Scientist: The target is a bifunctional nuclease family protein from Halorussus, with this sequence: MDADIDAVRVAMTDDGPVPVIVLAPNDEEGVLPIFIGFEEAVSIARGMEAEDIGRPMTHDLTLDLVEELGGRVTRVVVSALEDNTYIADLHVDTPRGEAVVDARPSDSLALAARTNAPVEVEDDVFESGRRDRDEFDQLQDIKEVVDLEP

The starting design is a 91-residue minibinder: GRYVPKENVEKGIEAFEEFLRAKEAGDERILRALSKKERRAILLAYIQIKRLKRRLEKRGLELSYETLGPYRREIILEFYELFKKGRRRAQ

Where do they meet?

Colleague: Binder helix 3 runs from the target's Met48, Ala50 and Asn116 toward its acidic Asp52, Asp64 and Glu68. Helix 4 lies against target Glu67, Gly70 through Arg72, and Asp93. All structures and binding effects here are predictions, not measurements.

Scientist: The first design changes Arg40 to Pro and Leu43 to Tyr in helix 3. Arg40 hydrogen bonds to the backbone of target Met48 and Ala113, and Leu43 rests on target Ala50. What happens?

Colleague: Predicted binding is far weaker, and no reliable bound arrangement emerges. Proline may disturb the helix and tyrosine may crowd the surface, but their effects can't be separated.

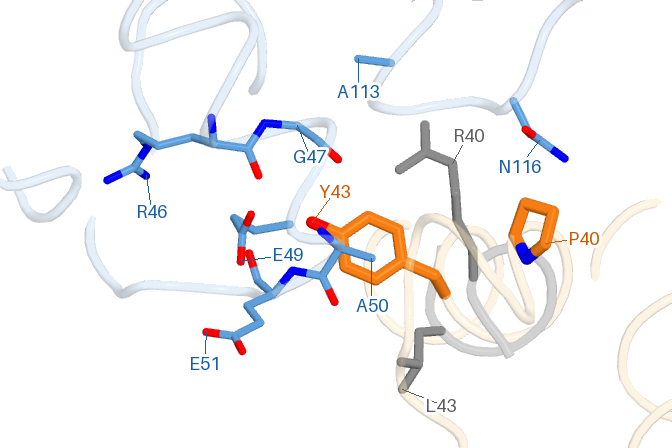
Arg40 to Pro and Leu43 to Tyr, overlaid on the earlier pose near target Ala50 and Ala113, with old side chains gray, new ones orange and target residues blue. Only one of the repeated predictions is pictured each time, with dashes for its possible hydrogen bonds; only those that persist from model to model count as bonds in the text.

Scientist: What about binder Arg55 to Val with Glu78 to Asp? Arg55 forms salt bridges with target Asp64 and Glu68, and Glu78 with target Arg72.

Colleague: That pair is expected to reduce affinity. Neither replacement keeps a steady contact, although binder Gln48 gains a hydrogen bond to target Glu67. Valine has no charge and aspartate probably lacks reach, so either could be responsible.

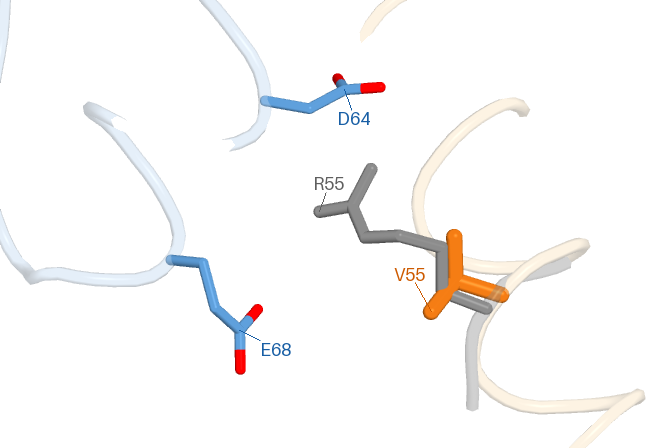
Arg55 to Val, beside target Asp64 and Glu68.

Scientist: Gln48, in helix 3, only grazes target Glu67, Arg114 and Thr115. How does Gln48 to Ser fare?

Colleague: Predicted binding is about the same, so the starting design remains the parent sequence. Serine hydrogen bonds to Glu67, and binder Tyr71 also meets that residue, apparently with little net benefit.

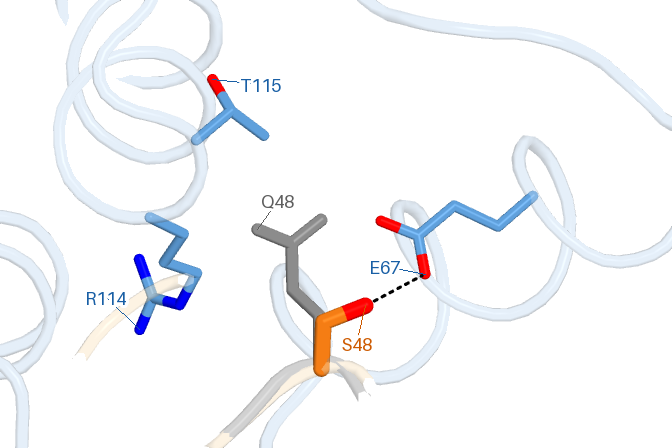
Gln48 to Ser, with target Glu67, Arg114 and Thr115.

Scientist: And Arg40 to Met alone, where arginine bonds to the target backbone at Met48 and Ala113?

Colleague: It comes out far behind in the prediction, with no dependable placement on the target. Methionine is long but cannot donate hydrogen bonds to backbone carbonyls, which suggests that length is not enough here.

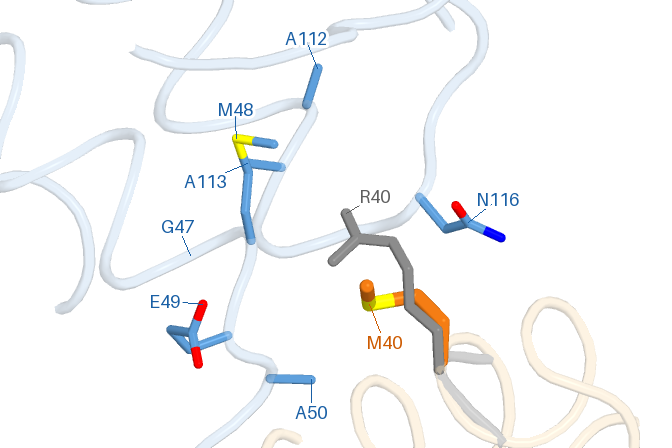
Arg40 to Met, overlaid on the earlier pose near target Met48, Ala113 and Asn116.

Scientist: Ile47, also in helix 3, lies against target Ala50, Glu51 and Asp52. What does Ile47 to Glu do?

Colleague: Predicted binding is weaker, and the binder's position becomes uncertain. A negative charge beside those acidic residues is probably repelled, and isoleucine's nonpolar surface is lost too.

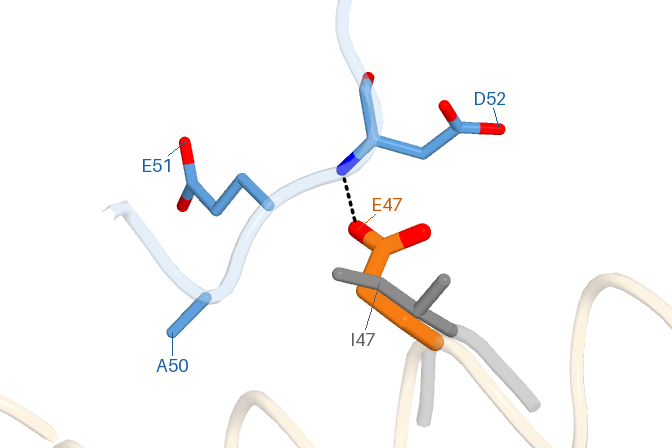
Ile47 to Glu, beside target Ala50, Glu51 and Asp52.

Scientist: One helical turn along, Arg51 forms a salt bridge with target Asp64. What follows from Arg51 to Gln?

Colleague: The mutation is expected to reduce affinity. Glutamine merely brushes target Asp60, while binder Tyr71 picks up contact with target Glu67. Losing the charge pair on this acidic surface is the likely cost.

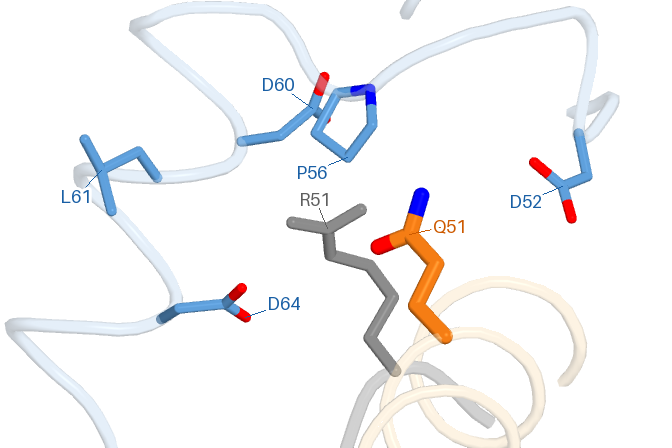
Arg51 to Gln, with target Asp60 and Asp64.

Scientist: Next are Arg54 to Gly and Tyr71 to Arg. Arg54 in helix 3 pairs with target Asp52. Tyr71 in helix 4 covers target Gly70, Gly71, Arg72 and Asp93, and hydrogen bonds to the Thr94 backbone.

Colleague: Predicted binding is essentially unchanged, and the parent sequence stays. Glycine makes no steady contact, the new arginine touches only target Gly71 and Arg72, and binder Arg55 loses its packing against target Glu68. The contacts don't explain why these losses are tolerated.

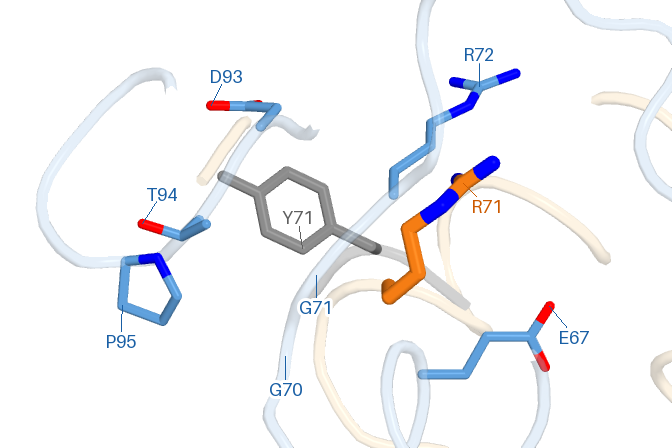
Tyr71 to Arg, near target Gly71, Arg72 and Asp93.

Scientist: What about Arg40 to Lys, at the position that meets the backbone of target Met48 and Ala113?

Colleague: This design comes out ahead in the prediction and becomes the parent sequence. Lysine lies against Met48 without arginine's backbone bonds. Binder Arg54 gains a hydrogen bond to the backbone of target Gly54, and binder Ile47 loses contact with target Glu51. Given the methionine result, positive charge may matter, with lysine's smaller tip fitting more easily.

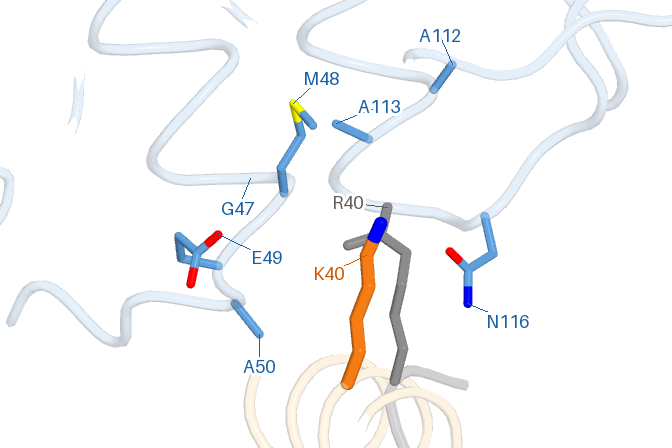
Arg40 to Lys, with target Met48, Ala113 and Asn116.

Scientist: Leu44 in helix 3 sits among target Ala50, Arg114 and Asn116. How does Leu44 to Tyr compare?

Colleague: It is expected to reduce affinity greatly, and no convincing complex forms. The ring may be too large for the space, or its hydroxyl may be costly to bury.

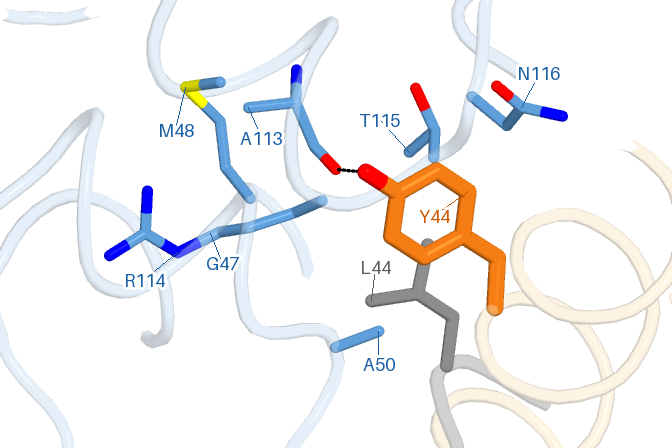
Leu44 to Tyr, among target Ala50, Arg114 and Asn116.

Scientist: And Leu44 to Phe, against those same target residues?

Colleague: Predicted binding is again far weaker, with no trustworthy placement. Phenylalanine has no hydroxyl, so the bulk or flat shape of the ring is the likelier problem in both designs.

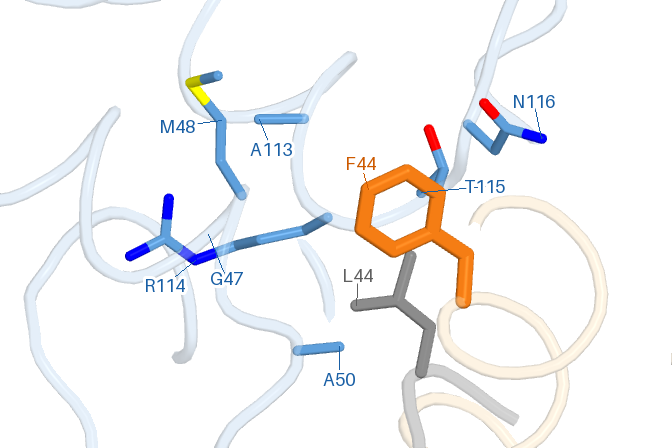
Leu44 to Phe, among target Ala50, Arg114 and Asn116.

Scientist: Binder Lys40 now rests on target Met48. What happens with Lys40 to Gly?

Colleague: The design comes out far behind in the prediction, and its bound position is unresolved. Glycine removes both the charge and the packing surface, and it may also loosen the helix.

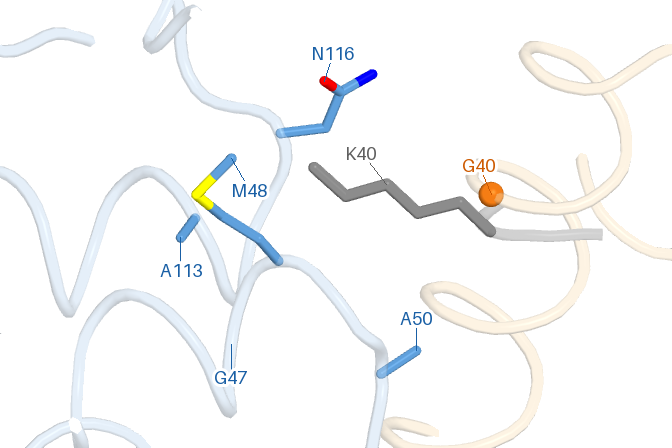
Lys40 to Gly, near target Met48 and Asn116.

Scientist: In the parent sequence, Arg51 touches target Asp60 and pairs with Asp64. What does Arg51 to Lys give?

Colleague: Predicted binding is much weaker. Lysine keeps the Asp64 salt bridge but not the Asp60 contact. Binder Ile47 regains target Glu51, but binder Lys40 leaves target Met48, Arg54 loses its backbone bond, and Arg55 loses its packing against target Asp64. Since glutamine also falls behind, this position probably needs arginine's reach and broad guanidinium group as well as its charge.

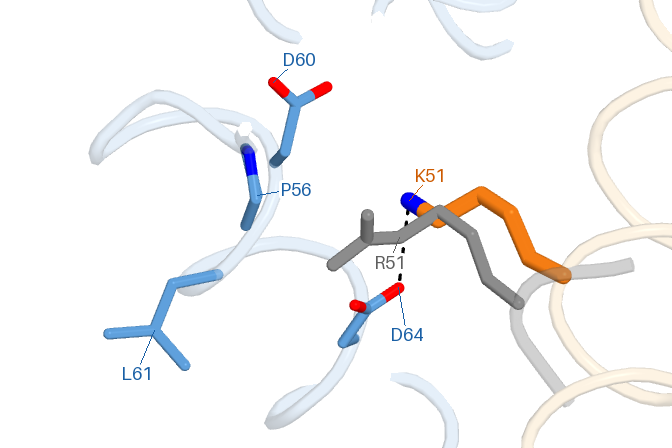
Arg51 to Lys, with target Pro56, Asp60 and Asp64.

Scientist: The binder's own Arg72, in helix 4, now lies against target Glu67 and forms a salt bridge with it. What about Arg72 to Gln?

Colleague: That is expected to enhance affinity, and it is carried forward. Glutamine still touches Glu67, without the salt bridge. Binder Gln48 now hydrogen bonds to Glu67, and Tyr71 gains contact with target Gly70 and Gly71, though binder Arg54 loses its backbone bond. The smaller residue may let its neighbors settle closer to the target.

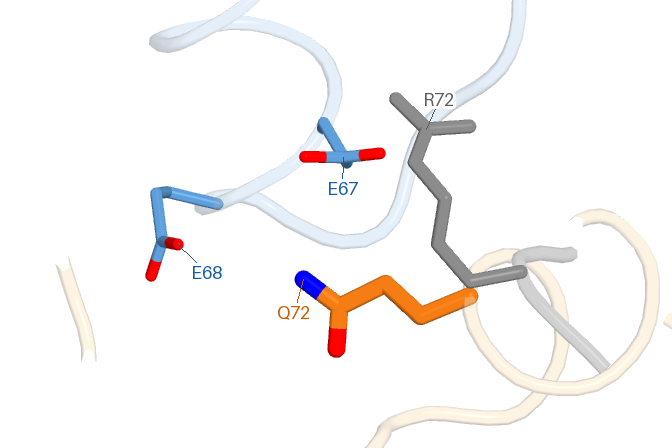
Binder Arg72 to Gln, beside target Glu67 and Glu68.

Scientist: With that hydrogen bond to target Glu67 in place, how does Gln48 to Arg fare?

Colleague: Predicted binding is stronger, making this the parent sequence. Arginine lies along target Leu63 and forms salt bridges with Asp64 and Glu67, while binder Glu78 loses its bridge to target Arg72. A long, positive side chain seems to exploit this acidic patch in a way that neutral glutamine and serine cannot.

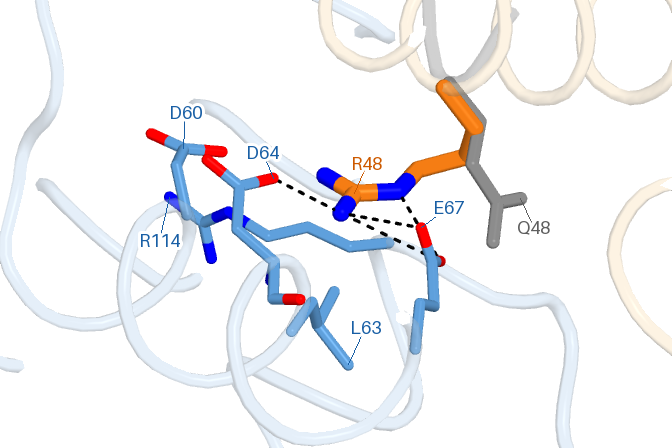
Gln48 to Arg, with target Leu63, Asp64 and Glu67.

Scientist: What about Ala41 to Ile with Ile47 to Met, both in helix 3? Ala41 just reaches target Asn116, and Ile47 rests on target Ala50 and Asp52.

Colleague: The pair comes out behind in the prediction. Ile41 still only skims Asn116, and Met47 touches target Glu51 and Asp52 but leaves Ala50. Losing that nonpolar contact may hurt, though the added bulk at position 41 could also contribute.

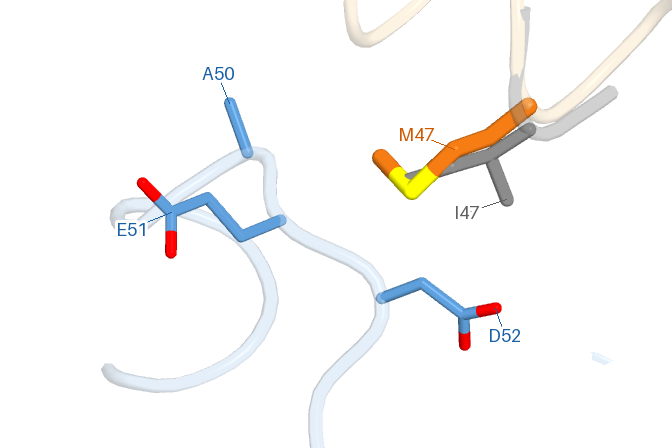
Ile47 to Met, beside target Ala50, Glu51 and Asp52.

Scientist: And Gly69 to Thr with Ile75 to Asn? Gly69 is in a binder loop with no steady target contact, and Ile75 in helix 4 grazes target Glu67.

Colleague: Together they are expected to enhance affinity, and both are kept. Thr69 lightly touches target Glu67 and Gly70, and Asn75 hydrogen bonds to target Arg72. Hydrogen bonds also appear from binder Lys40 to target Asn116, Arg48 to the target's Leu63 backbone, and Tyr71 to target Asp93. A polar partner for target Arg72 plausibly helps, but neither mutation can be credited alone.

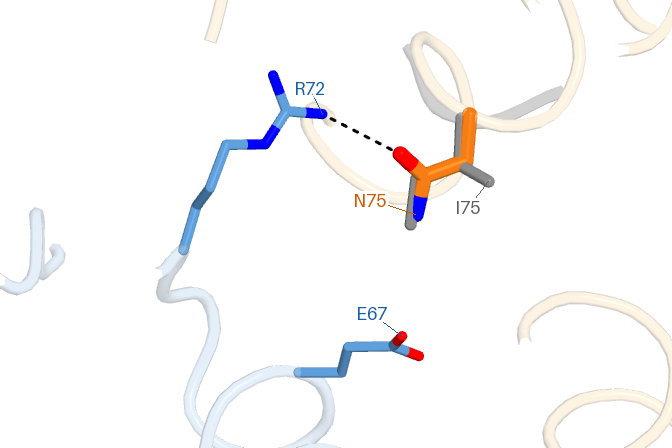
Ile75 to Asn, with target Glu67 and Arg72.

Scientist: Which design is best overall?

Colleague: The one combining Arg40 to Lys, Gln48 to Arg, Gly69 to Thr, Arg72 to Gln and Ile75 to Asn. Its predicted binding is far stronger than the starting design's, and its interface is modelled with confidence. Its sequence is: GRYVPKENVEKGIEAFEEFLRAKEAGDERILRALSKKERKAILLAYIRIKRLKRRLEKRGLELSYETLTPYQRENILEFYELFKKGRRRAQ

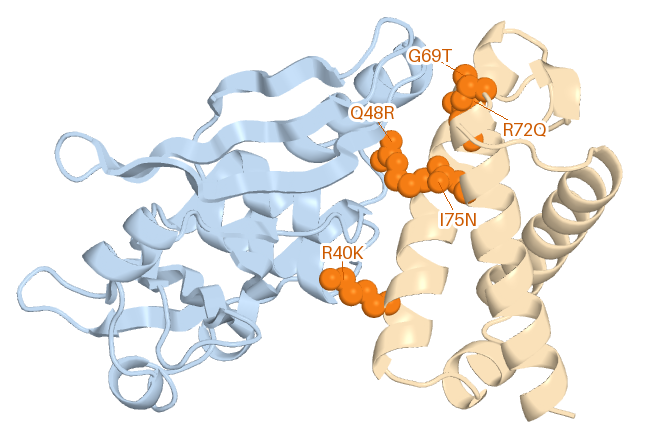
The whole final complex, with the target pale blue, the binder pale orange and side chains that differ from the start as orange spheres.

Scientist: So what does this target want from a binder?

Colleague: The predictions favor a helix that presents arginines at binder positions 48, 51 and 55 to the target's acidic Asp64, Glu67 and Glu68. Even lysine is a poor substitute at 51, yet it is the preferred residue among those tried at 40, beside target Met48 and Asn116. Between these charged sites, binder Leu43, Leu44 and Ile47 supply aliphatic packing around target Ala50, and Lys50 pairs with target Asp52.

On helix 4, the favored design surrounds target Arg72 with Tyr71, Glu74 and Asn75, and has neutral glutamine at its own position 72, so positive charge is not preferred everywhere. The predictions argue against aromatic rings at binder position 44, a negative charge at 47, methionine or glycine at 40, and shortening the side chains at 55 and 78 together.